# Editing a minibinder against an Entamoeba Rho-GAP protein

The target is a Rho-GAP domain-containing protein from Entamoeba.

Target sequence: MSTTLNEIPISTQLVKIIDYIYRKGLDTPCMLLVRGNDKEMMEVKHLLHNGESLCGKKYNVHSLCGLLVSQINSVPPIIPTEFTTQGMSMESRDFCSLLYKKLPTYNFNTFYYILSFLRELLVHSEKNGLTSDQLAQMGVGMFVPQRDPYCSQTTPVTEKYTSFIKDVLDLNLM

Starting binder: MEEEEEEEEAESFVRAARLLIREYARKHGLSSSETDELFREVIEEAGGDPESELFLAIALRIIFRRLR

Co-folded model of the target and the binder:
């Protein structure tokens, strides 16, 4: 693949959601931690599905964050179970190497884009109050198979991958 | 006002590419000037329509070539 790219590298809807939050909400206290308004989430989802602009209304940033999480969890996991099963016995750096080598390109692009967004939220931590611990906890809900991303249940899998995402954020492993 | 916001919204892929380049630059300690040069490479290669998804695809390709 030289200079021409023929495929959509990341979900258009995901990019639009993150971009809205990026433009309007990076300083929002407790973003990603607080559940948004379900009616607004569904409205924004409909607009994005139809390719329509979000400019007609002001939406609560928490609703965009809720939609972000919901959209990510409405499709197969960004890191499929075969990887998370294998990663249970791996140190964070080795798991990063596995993902670089084996994760399908679309999944890896999505993972990297969301990580970049989480790092940007950390840059704004003085205003939004988010820590790498909190973002790692929400990150496991976005990247790893779960039934309820807002459910604060501790399992060996969630503990492992929360620690992994925290390492990635804190040690710049990706 | 609404027109300005629509124009800003239309540049979502360019801004996503910039986010990715900034994160790469932050990770690798690049100067502001070096970061601007990387983003300029994205712009030059993408060309054309500012609403193009190519900005994002090209940014990812450039980053991953340098990571790997």
């Amino acid at each position: 693949m030289s200079t021409t790219l023929n495929e959509i590298p990341i979900s258009t809807q995901l990019v639009k959601i993150i971009d809205y939050i990026y433009r309007k909400g990076l300083d929002t206290p407790c973003m990603l931690l607080v559940r948004g308004n379900d009616k607004e989430m569904m409205e924004v989802k409909h607009l994005l599905h139809n390719g329509e602009s979000l400019c007609g209304k002001k939406y609560n940033v928490h609703s965009l964050c809720g939609l972000l999480v919901s959209q990510i969890n409405s499709v197969p996991p960004i890191i499929p179970t075969e990887f998370t099963t294998q990663g249970m016995s791996m140190e964070s750096r080795d798991f990063c190497s596995l993902l670089y080598k084996k994760l399908p390109t679309y999944n890896f692009n999505t993972f990297y884009y969301i990580l970049s967004f989480l790092r940007e939220l950390l840059v704004h931590s003085e205003k939004n109050g988010l820590t790498s611990d909190q973002l790692a906890q929400m990150g496991v809900g976005m990247f790893v198979p779960q039934r309820d991303p807002y459910c604060s249940q501790t399992t060996p899998v969630t503990e492992k991958y929360t620690s992994f995402i925290k390492d990635v954020l804190d040690l710049n492993l990706m | 006002m609404e027109e300005e916001e629509e124009e800003e919204e239309a540049e979502s892929f360019v801004r996503a590419a910039r986010l990715l380049i900034r994160e790469y630059a932050r990770k690798h300690g690049l100067s502001s000037s070096e970061t601007d040069e990387l983003f300029r490479e994205v712009i030059e290669e993408a060309g054309g329509d500012p609403e193009s998804e190519l900005f994002l695809a090209i940014a990812l390709r450039i980053i991953f070539r340098r990571l790997r």

None of these binders has been made or tested; all structures and binding effects are predictions.

## Trial 1

Problem: What does A16L/F64Y, in binder helices 1 and 3, do to the starting design?

Solution: Predicted binding is greatly reduced, with no reliable pose. Originally A16 rests against target Y113, and F64 against target F108, N109 and Y112. Either larger side chain might crowd its site. The start remains the working design.

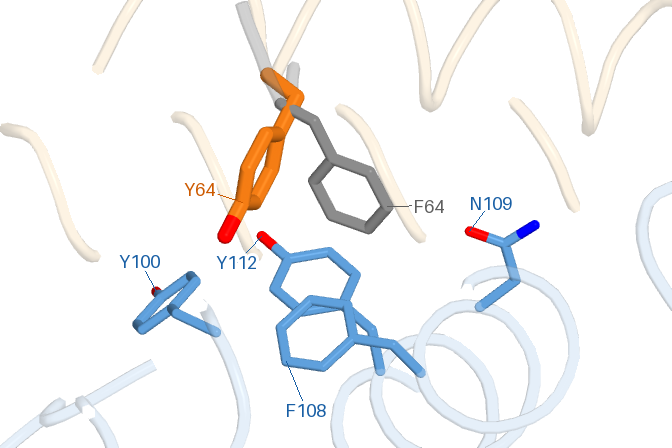
F64Y, overlaid on the earlier pose, near target Y100, F108 and Y112, with the old side chain gray, the new orange and the target blue. Here and below, any dashes link polar atoms that lie close in one sampled model; the description keeps to bonds found in a majority of the models.

## Trial 2

Problem: How does E6L/R15A/Y24Q/K27L, all in helix 1, fare?

Solution: The predicted effect is strongly negative, and the binding position becomes uncertain. The edits remove R15's salt bridge with target D19 and K27's hydrogen bond to the target N172 backbone. Either loss might matter, but none of the edits is isolated. All are dropped.

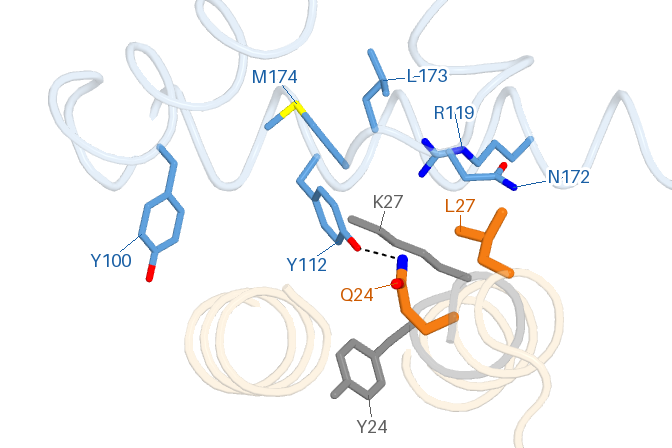
K27L and Y24Q near target Y112, N172 and M174.

## Trial 3

Problem: What follows from S12L/R68A, in helix 1 and at the binder's C-terminus?

Solution: Predicted binding is improved. L12 gives up serine's hydrogen bond to target K16 but lies against V15, K16 and D19, plausibly burying more nonpolar surface. A68 touches target Y100, whose backbone the arginine bonded. Either edit could be responsible, and both enter the working design.

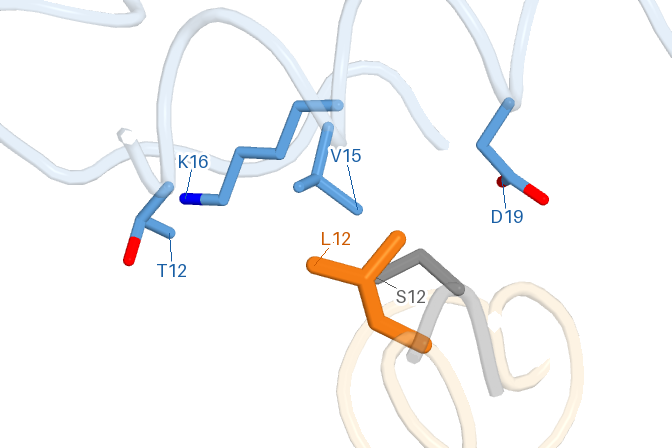
S12L beside target V15, K16 and D19.

## Trial 4

Problem: What happens with L20F, in helix 1?

Solution: Predicted binding is sharply reduced. Phenylalanine keeps leucine's contacts with target Y112 and Y113 and reaches N109, but the binder shifts. Salt bridges from binder E9 to target K16 and binder R26 to target E120 disappear. The ring is probably too bulky here, and L20 stays.

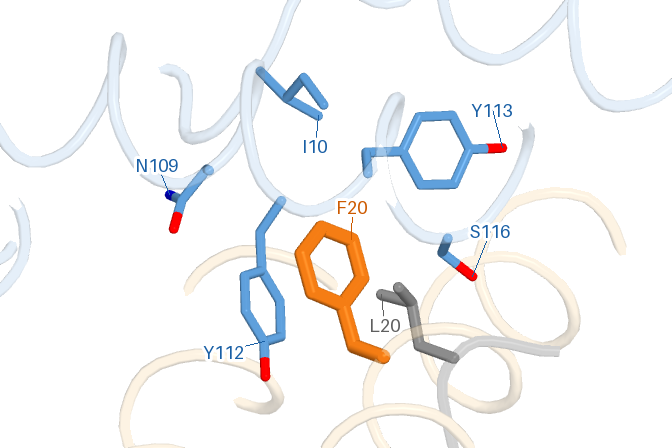
L20F near target N109, Y112 and Y113.

## Trial 5

Problem: What is the effect of E5F, near the binder's N-terminus?

Solution: Predicted binding is essentially unchanged. Glutamate only grazes target C55, and phenylalanine finds no lasting partner, suggesting a peripheral position. The edit is not kept.

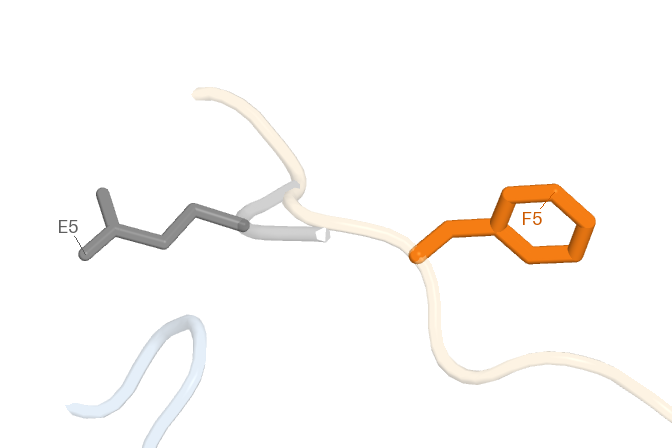
E5F, with the old binder overlaid on the new pose and no target residue close enough to draw.

## Trial 6

Problem: How does the design respond to L60S, in helix 3?

Solution: The predicted effect is strongly negative. Leucine nestles against target I10 and N109, whereas serine hydrogen-bonds to N109 and loses I10. A polar hydroxyl may be poorly suited to this partly nonpolar site. L60 stays.

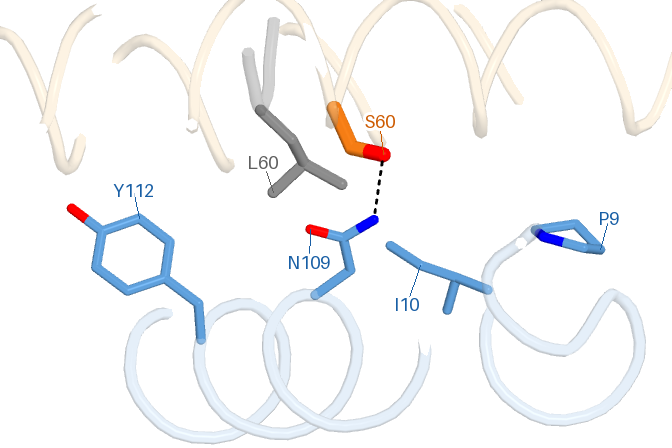
L60S near target I10 and N109.

## Trial 7

Problem: What does E8T/Y24F/L54S/L60A, spanning helices 1 and 3, do?

Solution: Predicted binding is much reduced, and no dependable pose emerges. The edits remove E8's salt bridge with target R23 and shorten L60, which meets target I10 and N109. Binder Y24 and L54 have little target contact to lose. The cause cannot be singled out, and the set is discarded.

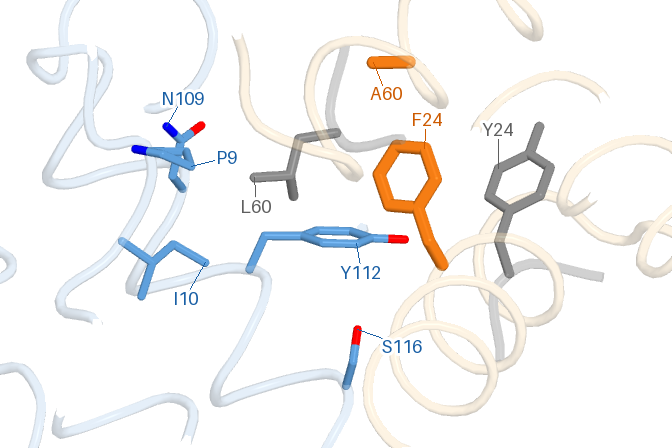
L60A and Y24F, overlaid on the earlier pose, near target I10, N109 and Y112.

## Trial 8

Problem: What comes of F64R, in helix 3?

Solution: The predicted effect is positive, and R64 joins the working design. Phenylalanine lies against target F108, N109 and Y112, with a backbone hydrogen bond to Y100. Arginine leans on target Y100 and F108 and bonds to the backbone of Y100 and L103. It probably suits the site because its stem can cover aromatic rings while its tip reaches backbone carbonyls.

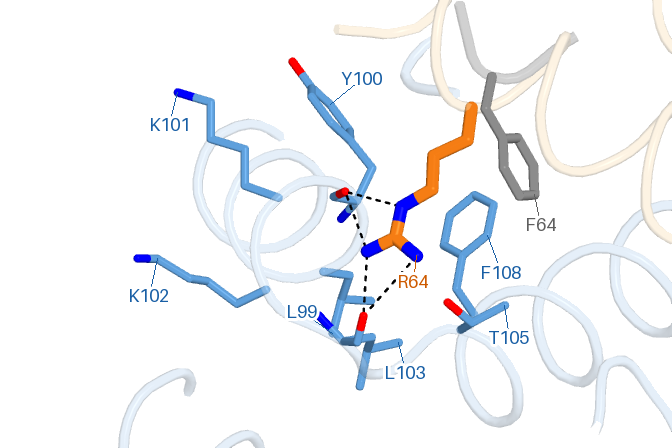
F64R near target Y100, L103 and F108.

## Trial 9

Problem: How does E5T/F13Y/L20V/E23Y, along helix 1, compare?

Solution: Predicted binding is improved, and all four edits are carried forward. Y23 trades glutamate's salt bridge with target R119 for a broad seat on Y112, L115, S116 and R119, plus a hydrogen bond to the V168 backbone. Y13 adds a hydrogen bond to target T12 and still touches V15.

Position 20 moves from target Y112 to Y113, T5 stays against target C55, and binder L19 gains target Y113, S116 and F117. The tyrosines look useful, but the credit belongs to the group.

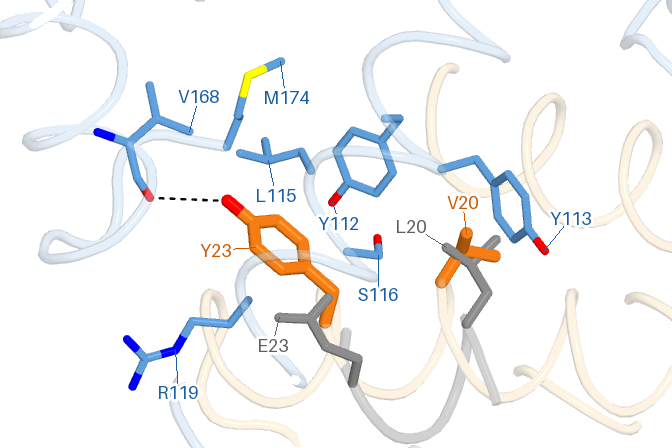
E23Y and L20V near target Y112, Y113, R119 and V168.

## Trial 10

Problem: What results from A16V/R22K/R61F/L67Y, in helices 1 and 3?

Solution: The predicted effect is strongly negative, leaving no trustworthy pose. In the working design, A16 touches target Y113, R22 bonds to target Y22 and E120, and L67 sits against target Y100, F108 and M174. R61 has no stable target partner. Crowding at 16 or 67, or lysine's shorter reach, could be responsible. Nothing is kept.

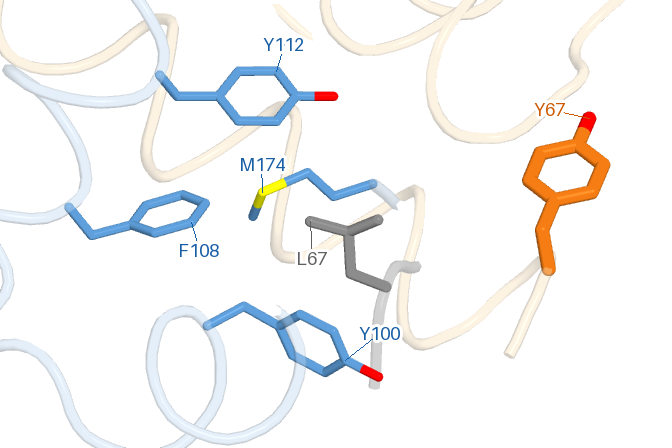
L67Y, overlaid on the earlier pose, near target Y100, F108 and M174.

## Trial 11

Problem: What happens with E8F/L60F/I63N/L67Q, mostly in helix 3?

Solution: Predicted binding is heavily reduced, and the binder cannot be placed reliably. I63 and L67, which cover target Y112, Y100 and F108, become polar. Position 60 grows beside target N109, and E8's salt bridge with target R23 goes. Poorer nonpolar packing is one possible cause, and all are dropped.

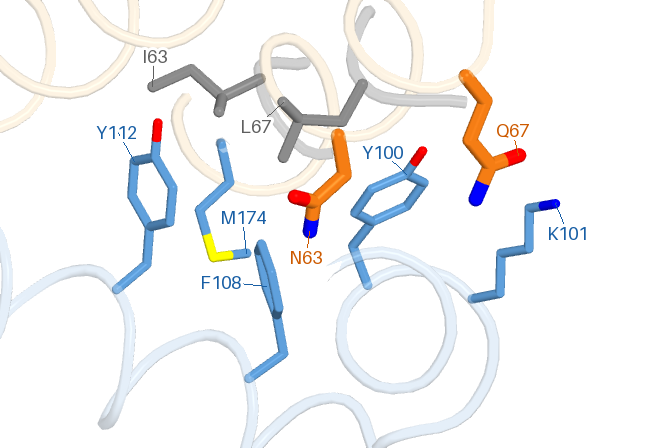
L67Q and I63N, overlaid on the earlier pose, near target Y100, F108 and Y112.

## Trial 12

Problem: What does A57P, in helix 3, do?

Solution: Predicted binding is about unchanged. Alanine brushes target N109, while proline rests on target P9. Proline often disrupts helices, but may be tolerated this early in one. The working design keeps A57.

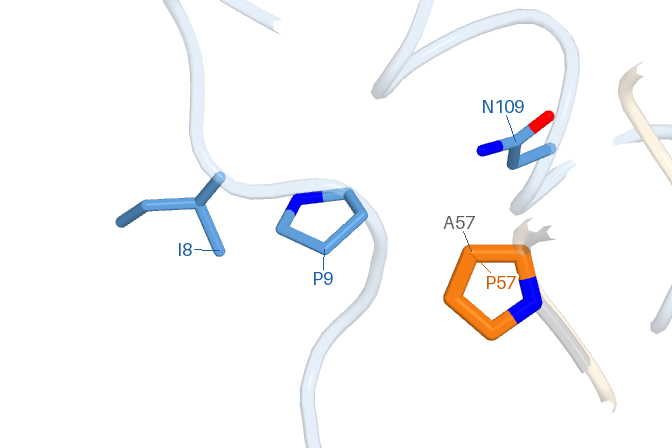
A57P near target P9 and N109.

## Trial 13

Problem: How does K27A/H28R/I58T/L60A, in helices 1 and 3, fare?

Solution: The predicted effect is roughly neutral, and the set is not adopted. A27 loses lysine's hydrogen bonds to the backbone of target V168, L169 and L171, but also its like-charge encounter with R119. Position 28 leaves target M174, T58 gains a backbone hydrogen bond with target E7, and A60 keeps target N109 but loses Y112.

Gains and losses may cancel. In this combination, at least, neither K27 nor L60 is essential.

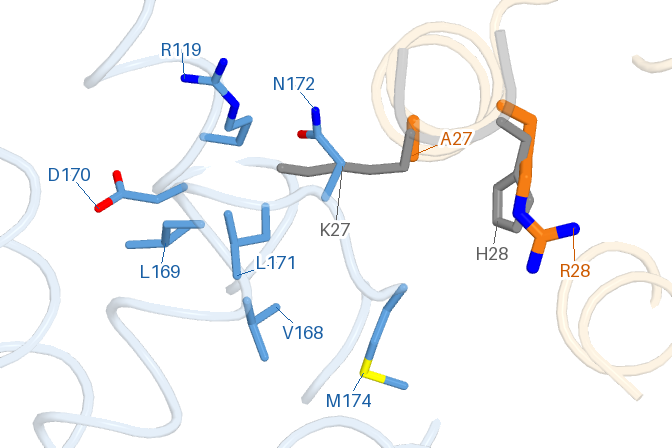
K27A and H28R near target R119, N172 and M174.

## Trial 14

Problem: What is the effect of L67P, at the end of helix 3?

Solution: Predicted binding is greatly reduced, without a credible pose. Leucine fits against target Y100, F108 and M174 and makes a backbone hydrogen bond with Y100. Proline likely spoils that fit and may distort the helix end. L67 stays.

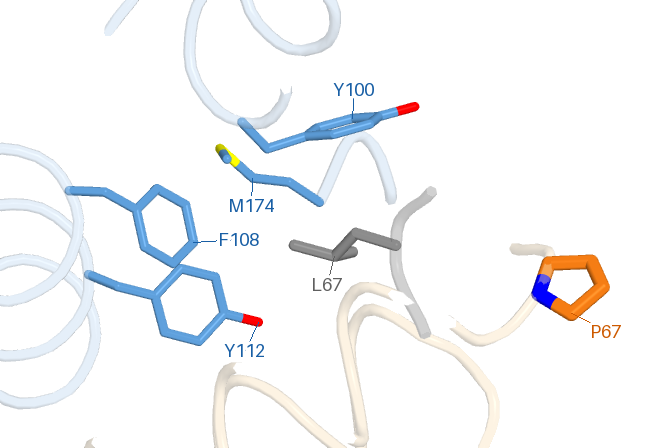
L67P, overlaid on the earlier pose, near target Y100, F108 and M174.

## Trial 15

Problem: What follows from L60M/L67Q, both in helix 3?

Solution: The predicted effect is strongly negative, and the pose is unresolved. Methionine keeps position 60 nonpolar beside target N109 and Y112, while glutamine brings an amide to leucine's site on target Y100 and F108. The other results at 67 make glutamine the likelier cause, though it is not isolated. Neither is kept.

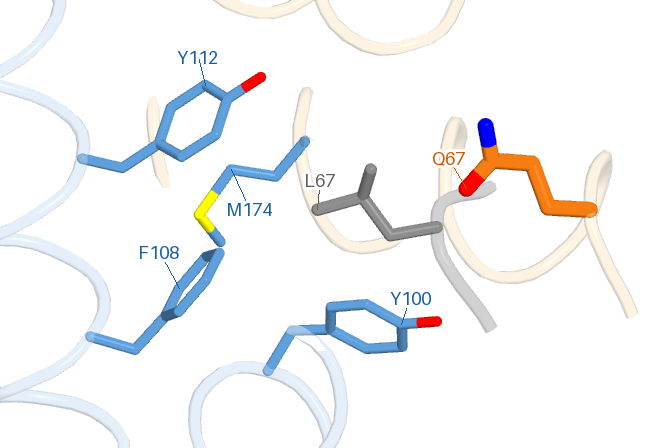
L67Q, overlaid on the earlier pose, near target Y100, F108 and M174.

## What this target wants

The best design comes from trial 9 and carries E5T/S12L/F13Y/L20V/E23Y/F64R/R68A. Its predicted binding is greatly improved over the start, with a confidently modelled interface.

Best binder: MEEETEEEEAELYVRAARLVIRYYARKHGLSSSETDELFREVIEEAGGDPESELFLAIALRIIRRRLA

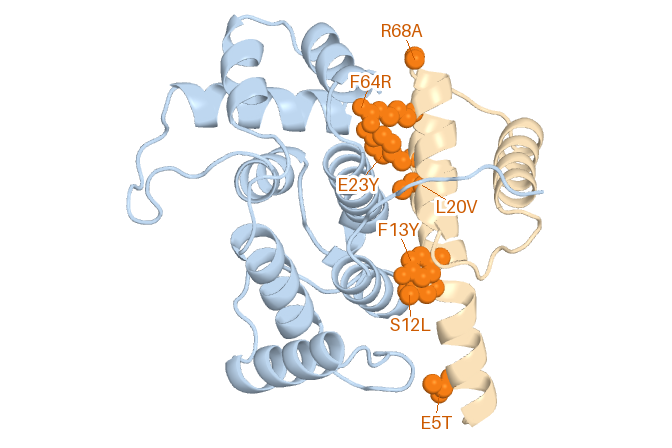
The whole complex, with the target pale blue, the binder pale orange and side chains that differ from the start as orange spheres.

On helix 1, the predictions favor nonpolar L12 against target V15, compact A16 and V20 against target Y113, and L19 beside them. Y13 and Y23 combine ring packing with hydrogen bonds to target T12 and V168. The edits at 12, 13, 20 and 23 were favored only in groups. Binder E8, R15 and R22 supply charges complementary to target R23, D19 and E120.

On helix 3, the predictions favor nonpolar residues at 60 and 63, arginine at 64 to reach the backbone of target Y100 and L103, and leucine at 67 against target Y100, F108 and M174.

They disfavor phenylalanine at 20, serine at 60 and proline at 67. Every variant that enlarges A16 or replaces L67 fares much worse, although most carry other edits too. Positions 5 and 57 appear more forgiving.